Minibinder mutations against a DUF5370 family protein

The target is a DUF5370 family protein from Bacillaceae.

Target sequence: MGAIEQGGYRFEPEYSVLLQKGGLHVYKHGEFLEEIEFTFEGNSPNPEQLEQLVNSYLENHSHDDESFGQ

Starting binder: ESARARALRLASERLADIKDVKKSQPPEVIERLSDDLRDVMDGLRDLIRIVEGVDEAKTSAATIRSYAGQAADLRKKGFRLLNVPLPEALAAAQ

Modelled complex:
Amino acid sequence: MGAIEQGGYRFEPEYSVLLQKGGLHVYKHGEFLEEIEFTFEGNSPNPEQLEQLVNSYLENHSHDDESFGQ
Amino acid sequence: ESARARALRLASERLADIKDVKKSQPPEVIERLSDDLRDVMDGLRDLIRIVEGVDEAKTSAATIRSYAGQAADLRKKGFRLLNVPLPEALAAAQ
């Protein structure tokens, strides 16, 4: 599971089979901002789950720049 | 959530996760991981101690944010160490 760079952010997923959970580590300009925790079942997280987390994050933070009319 | 609170939460949660894994996993699995896990746990404990001693009036915001990044780095290492398939780890222990 590799890094995802999108919307000016870098997302680094890491997960643990032993913990059955993981974290999507969010960076901007090389600075750590936050970790979005998630759980999963089996040997690895569902790639669609991770895509949804990235898309949701970008929607929430891209909308912070919108002001009028939306 | 302040940068100080984030650093404490991230470090404390991972330390607790590792302690739970050590209680729940077979000793031979923990023995194979013990040196690396101990290094991560020591780093998290040290970071918690540092952040608990932070005087926010005397410490720059950039420094406090760097502690959150250090906690995140240790958490990533912890995820990778605890992402070892159990059967393979047990076979290597024998």

All structures here are predicted, and every binding outcome is computed from them rather than measured.

Q: With the starting binder as parent, what follows from Glu13Lys in its helix 1 and Phe79Ile in its helix 3?

A: Predicted affinity is lower, so the parent stays. Binder Glu13 lies near the like-charged target Glu37, while Phe79 rests against target Glu14, Tyr15, Leu19 and Lys21 through Gly23. The variant cannot be placed reliably. Isoleucine may cover that surface less well than a flat ring, but either mutation could be responsible.

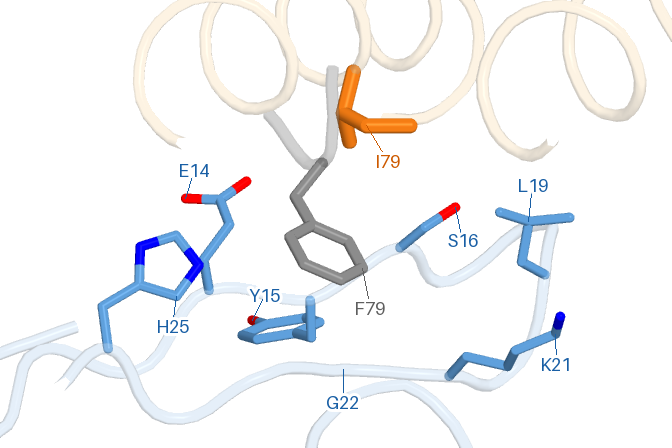
Phe79Ile near target Glu14, Tyr15, Leu19 and Lys21, with the old side chain gray, the new one orange and target residues blue. Here and below, any dashes link polar atoms that lie close in one sampled model; the description keeps to bonds found in a majority of the models.

Q: What do Ala7Ile and Leu10Gln in helix 1 do together with Gly69Ala in helix 3?

A: The variant is predicted to bind more tightly and becomes the parent. Binder position 10 trades packing against target Phe32 for a hydrogen bond to target Glu37, and the new methyl at 69 meets Phe32, which glycine only grazed. Position 7 stays out of contact. Binder Arg9 also pairs with target Glu37, although Arg6 loses a backbone hydrogen bond. An amide by the acid and a methyl by the ring both look suitable, but neither is tested alone.

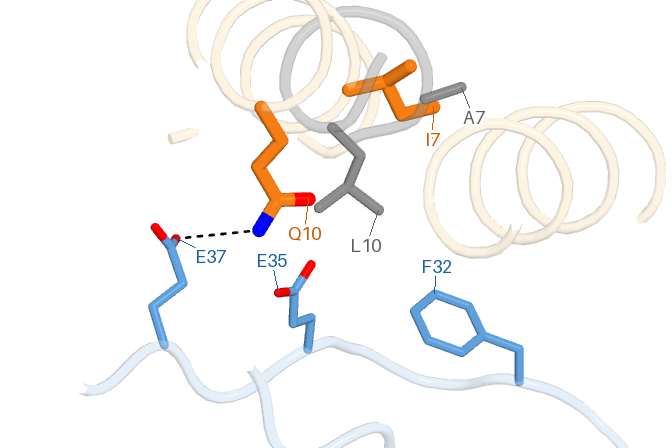
Leu10Gln and Ala7Ile, with target Phe32, Glu35 and Glu37.

Q: How does helix 3 take Leu82Tyr, Asn83Leu and Pro87Tyr?

A: Predicted affinity is much lower, and the parent is kept. Binder Leu82 contacts target Leu19 and Ser16, Asn83 hydrogen-bonds to the backbone of target Val17, and Pro87 has no lasting partner. No dependable pose remains. A leucine side chain cannot make the hydrogen bond that asparagine offers, and tyrosine may crowd position 82.

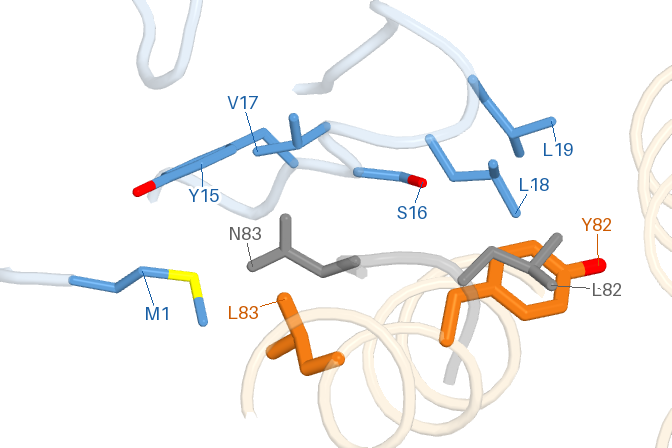
Leu82Tyr and Asn83Leu beside target Tyr15 through Leu19.

Q: What happens with Ala16Ser in helix 1?

A: Predicted affinity is essentially unchanged, and the mutation is not adopted. Neither side chain holds a contact with the target, so the added hydroxyl apparently has little to affect.

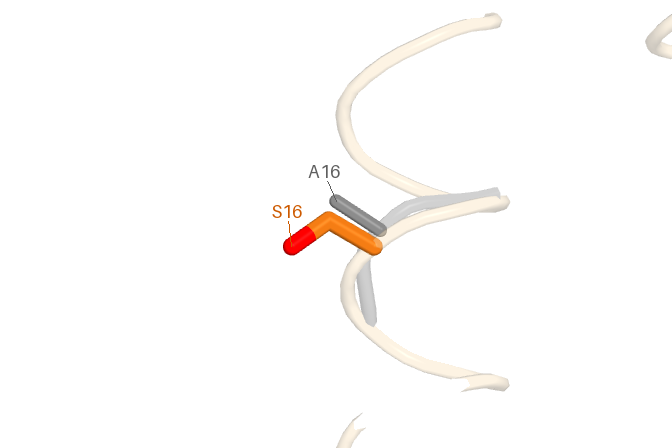
Ala16Ser, with no target residue close enough to draw.

Q: What is the effect of Gln70Arg in helix 3?

A: Predicted affinity is higher, and Arg70 is carried forward. Neither residue engages the target directly, though a salt bridge appears between binder Glu13 and target Lys21. Added positive charge might suit this acidic target, but the contacts at 70 do not explain the gain.

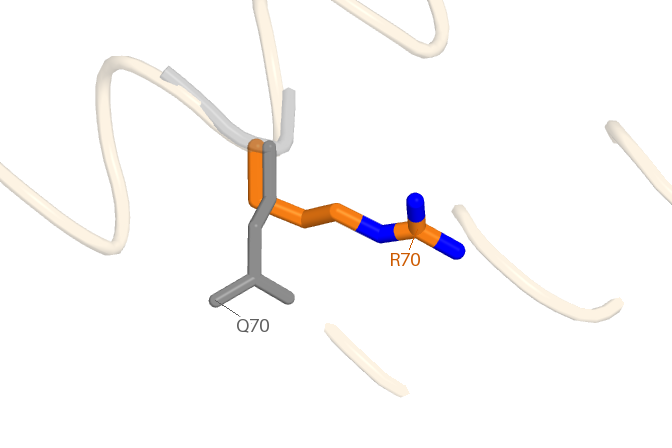
Gln70Arg, with no target residue close enough to draw.

Q: How does Ala11Leu in helix 1 compare with this parent?

A: It is predicted to bind more weakly and is dropped. Position 11 contacts the target in neither form, yet binder Gln10 loses its hydrogen bond to target Glu37, and binder Glu13 its bridge to target Lys21. The larger side chain may nudge helix 1 out of position.

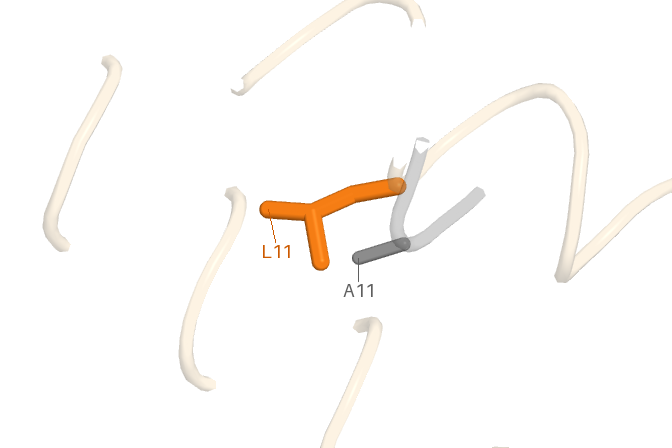
Ala11Leu, with no target residue close enough to draw.

Q: What comes of Ala5Glu in helix 1 with Ala69Ser and Leu86Ser in helix 3?

A: Predicted affinity is lower, leaving the parent in place. Binder Ser69 only brushes target Phe32, where alanine sat against it; a hydroxyl probably suits the ring less well. Position 5 remains out of contact, Ser86 newly skims target Val17 and Leu18, and the binder's Glu13 bridge is lost.

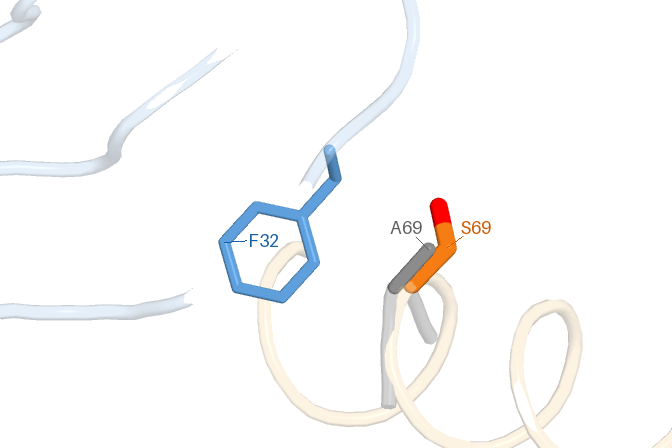
Ala69Ser beside target Phe32.

Q: How do Lys76Asn and Leu82Met in helix 3 fare?

A: The variant is predicted to bind far more weakly and is discarded. Binder Lys76 pairs with target Glu12, hydrogen-bonds to Tyr27 and lies along Glu14 and His25, while binder Leu82 rests on target Leu18 and Leu19. The new pose is too uncertain to read. Short, neutral asparagine plausibly fails to reach the acids, though methionine may also contribute.

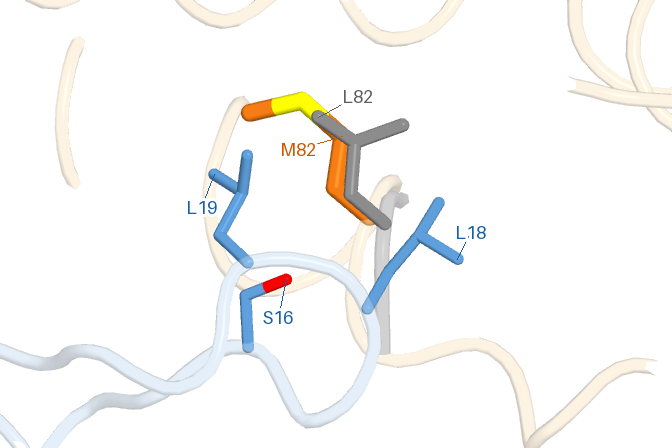
Leu82Met near target Ser16, Leu18 and Leu19.

Q: What about Phe79Trp, Val84Ala and Leu86Asp, all in helix 3?

A: Predicted affinity is far lower, so none is kept. Binder Trp79 retains the phenylalanine's contacts and adds target Ser16 and a hydrogen bond to Glu35. Ala84 now grazes target Val17, and position 86 still has no regular partner. However, binder Glu13, Val21 and Ala69 lose their holds on target Lys21, Leu18 and Phe32, respectively. The bigger ring may displace the binder, or the added acid may be unwelcome.

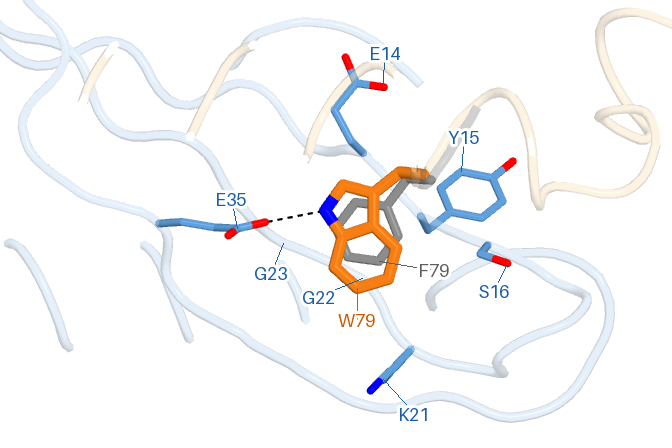
Phe79Trp among target Glu14, Tyr15, Ser16, Lys21 and Glu35.

Q: What results from Ser12Thr in helix 1 with Lys76Arg and Pro87Glu in helix 3?

A: Tighter binding is predicted, and all three pass into the new parent. Binder Arg76 forms salt bridges with both target Glu12 and Glu14, where lysine bridged only Glu12, and keeps the hydrogen bond to Tyr27. Its broad guanidinium group can serve neighboring acids. Positions 12 and 87 stay off the interface but could still contribute, for instance through helix stability.

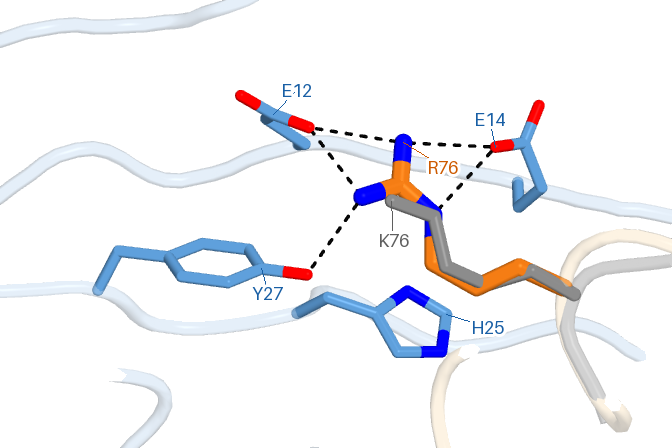
Lys76Arg with target Glu12, Glu14, His25 and Tyr27.

Q: What do Pro85Ile and Leu90Lys in helix 3 bring?

A: Predicted affinity is higher, and this variant takes over as parent. Binder Ile85 lightly touches target Leu18, which proline did not, and position 90 remains uninvolved. Binder Leu86 now settles on target Val17, and Asn83 and Arg76 gain hydrogen bonds to the Tyr15 backbone and His25 of the target. Some contacts go, including binder Leu82's hydrogen bond to target Ser16. Removing proline may let the helix reseat against the target's loop.

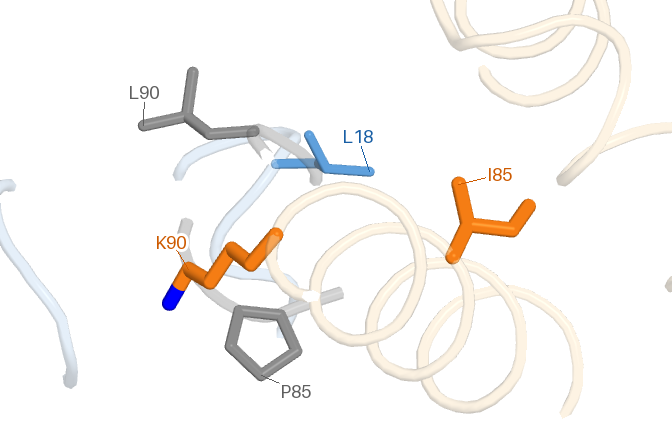
Pro85Ile and Leu90Lys with target Leu18, the old binder laid onto the new pose.

Q: What does Arg75Lys do in helix 3?

A: The variant is predicted to bind more weakly, so Arg75 stays. Both side chains form salt bridges with target Glu35 and Glu37, but binder Glu13 loses target Lys21. The local contacts do not explain the decline; arginine's shape may matter as well as its charge.

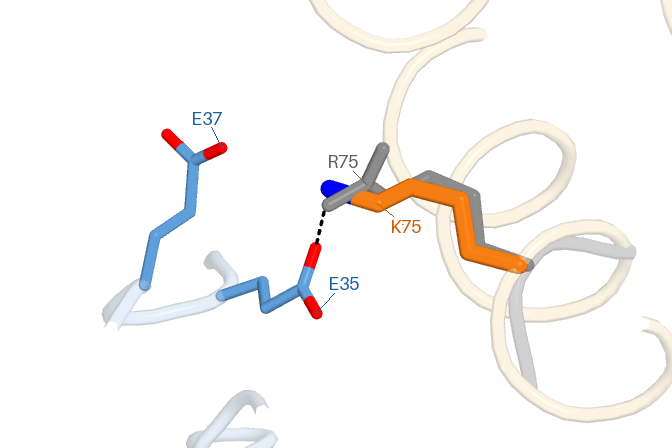
Arg75Lys with target Glu35 and Glu37.

Q: How does Arg9Leu in helix 1 combine with Ala69Gly and Arg75Gln in helix 3?

A: Predicted affinity is much lower, and the parent stands. Binder Leu9 gives up the salt bridge to target Glu37, Gly69 hardly reaches target Phe32, and Gln75 exchanges its salt bridges for hydrogen bonds to target His25 and Glu35. Binder Arg6 and Glu13 also lose bridges. Stripping positive charge from opposite this acidic patch is a likely cause.

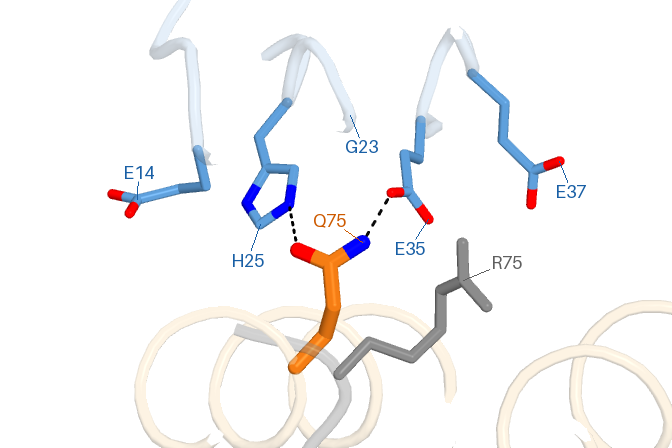
Arg75Gln near target His25, Glu35 and Glu37.

Q: What follows from Arg6Lys and Asp17Met in helix 1?

A: Weaker binding is predicted, and both are set aside. Binder Lys6 keeps a hydrogen bond to the target Glu35 backbone but pairs with Glu34 instead of Glu37. Met17 lies against target Leu19 and Lys21 without aspartate's salt bridge. Binder Glu13 and Arg75 lose bridges too, suggesting that nonpolar contact does not make up for the disturbed charge network.

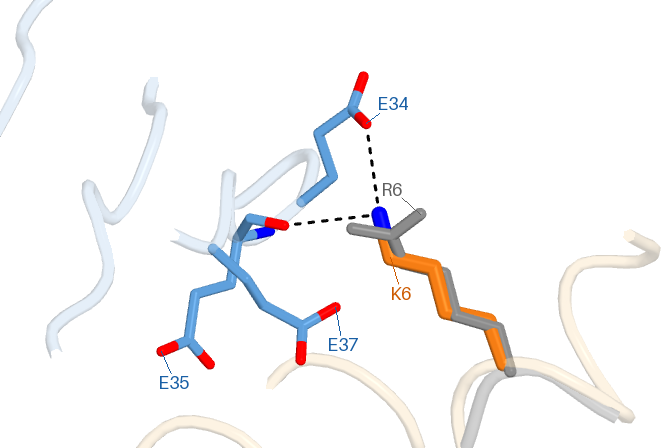
Arg6Lys with target Glu34, Glu35 and Glu37.

Q: How do Gln25Met in a binder loop and Arg76Lys in helix 3 compare with the parent?

A: Predicted affinity is about the same, and the parent is retained. Binder Met25 rests on target Leu18 as glutamine did. Lys76 keeps only packing against target Glu14, losing arginine's salt bridges and hydrogen bonds. The contacts do not account for the tie: methionine may compensate, or arginine's extra bonds may be worth less than they appear.

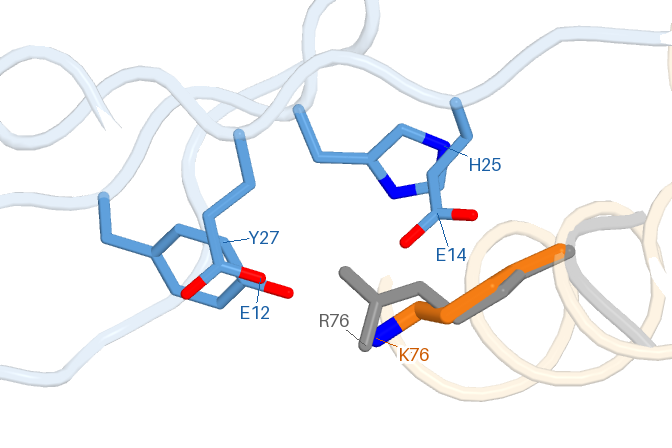
Arg76Lys with target Glu12, Glu14, His25 and Tyr27.

Q: What happens with Glu13Gln in helix 1 and Arg75Thr and Phe79Ser in helix 3?

A: The variant is predicted to bind much more weakly and is not kept. In the parent, Glu13 pairs with target Lys21, Arg75 with target Glu35 and Glu37, and Phe79 covers the strands around target Tyr15 and Gly22. No trustworthy pose emerges, plausibly because the charges and the ring disappear together.

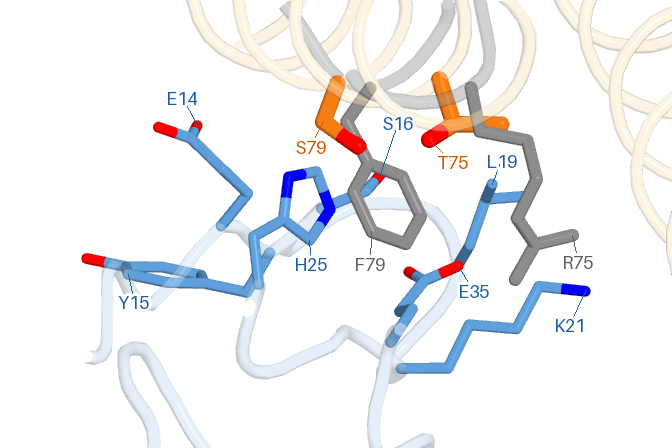
Phe79Ser and Arg75Thr near target Glu14, Tyr15, Lys21 and Glu35.

Q: What is the outcome of Ala68Val and Leu86Gly in helix 3?

A: Predicted affinity is far lower, so the parent continues. Binder Val68 meets target Phe32 more fully than alanine, but Gly86 only skims target Leu18, where leucine covered Val17 and Leu18. Binder Arg6 also loses target Glu37. Glycine removes hydrophobic surface and tends to loosen helices, which may outweigh any gain at 68.

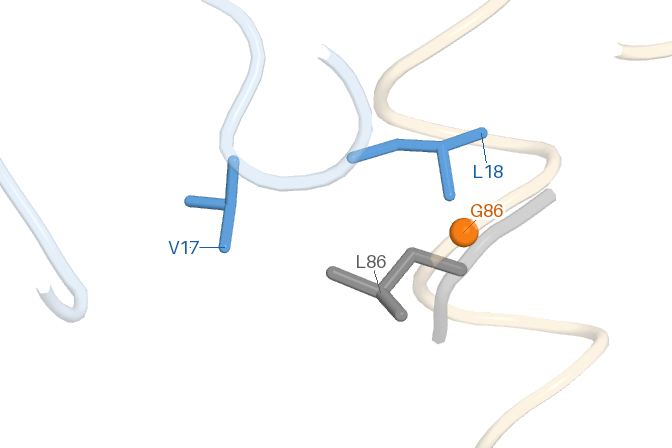
Leu86Gly beside target Val17 and Leu18.

Q: How do Arg65Tyr, Ile85Thr and Leu86Asn in helix 3 perform?

A: Much weaker binding is predicted, and they are dropped. Binder Tyr65 gains packing and a backbone hydrogen bond with target Phe32 but forfeits the salt bridge to Glu31. Thr85 loses its light touch on target Leu18, and Asn86 keeps Leu18 but not Val17. Binder Arg76 also loses its hydrogen bond to target His25. Both the missing charge and polar groups facing a hydrophobic loop could hurt.

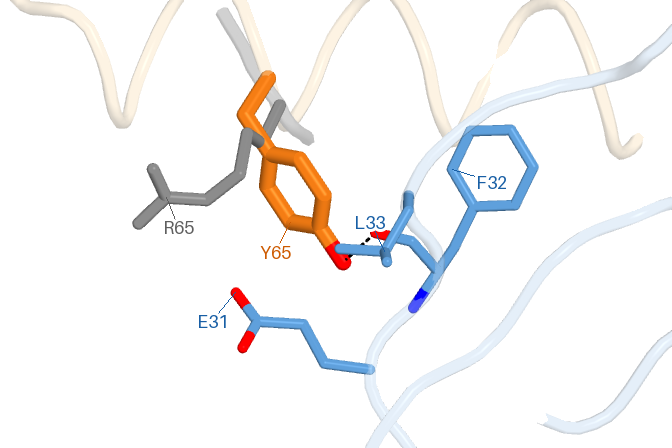
Arg65Tyr with target Glu31, Phe32 and Leu33.

Q: What do Glu13Tyr in helix 1 and Asn83Thr in helix 3 produce?

A: Predicted affinity is much lower, and the parent remains. Binder Glu13 bridges to target Lys21, and Asn83 hydrogen-bonds to the backbone of target Tyr15 and Val17; the variant has no reliable pose. Tyrosine lacks the charge and threonine the amide, so either loss could matter.

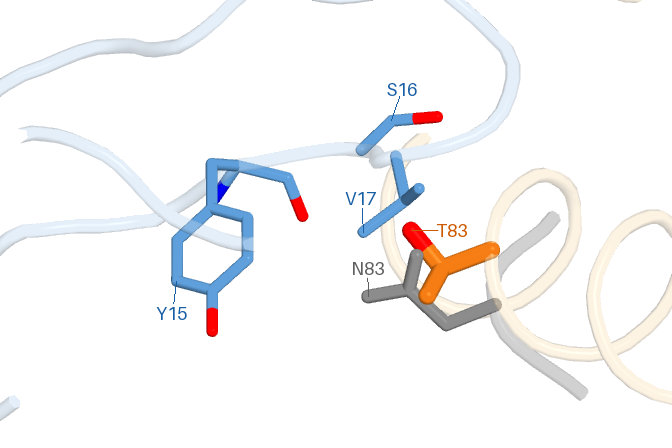
Asn83Thr near target Tyr15, Ser16 and Val17, the variant laid onto the earlier design's pose.

The best design overall carries Ala7Ile, Leu10Gln, Ser12Thr, Gly69Ala, Gln70Arg, Lys76Arg, Pro85Ile, Pro87Glu and Leu90Lys. It has a confidently modelled interface and is predicted to bind far more tightly than the starting binder.

Final binder: ESARARILRQATERLADIKDVKKSQPPEVIERLSDDLRDVMDGLRDLIRIVEGVDEAKTSAATIRSYAARAADLRRKGFRLLNVILEEAKAAAQ

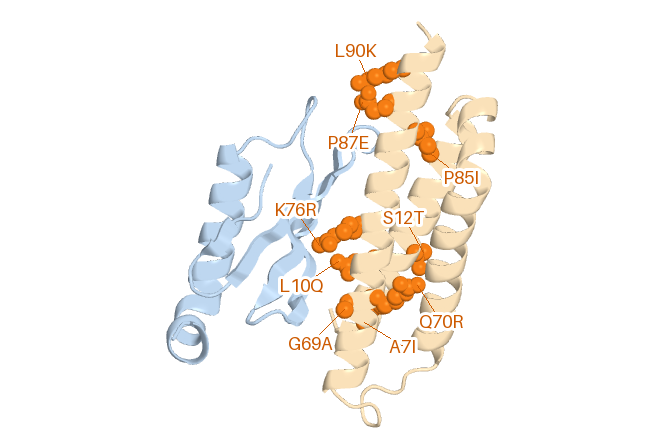
The whole final complex, with the target pale blue, the binder pale orange and side chains that differ from the start as orange spheres.

The predictions favor positive side chains opposite the target's acidic strands: binder Arg6, Arg9 and Arg75 around target Glu35 and Glu37, Arg65 at Glu31, and Arg76 and Arg80 around Glu12 and Glu14. Arginine beats lysine at 75, while the preference at 76 is less certain. Binder Gln10 adds a hydrogen bond to target Glu37, and binder Glu13 and Asp17 answer target Lys21. Arg70 helps without direct contact.

They also favor binder Phe79 over the strands near target Tyr15 and Gly22, alanines at 69 and 72 against target Phe32, and Asn83 bonding to the target backbone. Binder Leu82 and Leu86 cover the hydrophobic target loop from Val17 to Leu19.

The predictions count against neutralizing the paired charges, resizing binder Phe79, replacing Asn83, putting glycine or polar residues at 69 or 86, and placing leucine at 11. Most of these warnings come from combined mutations, so the share owed to each position remains an inference.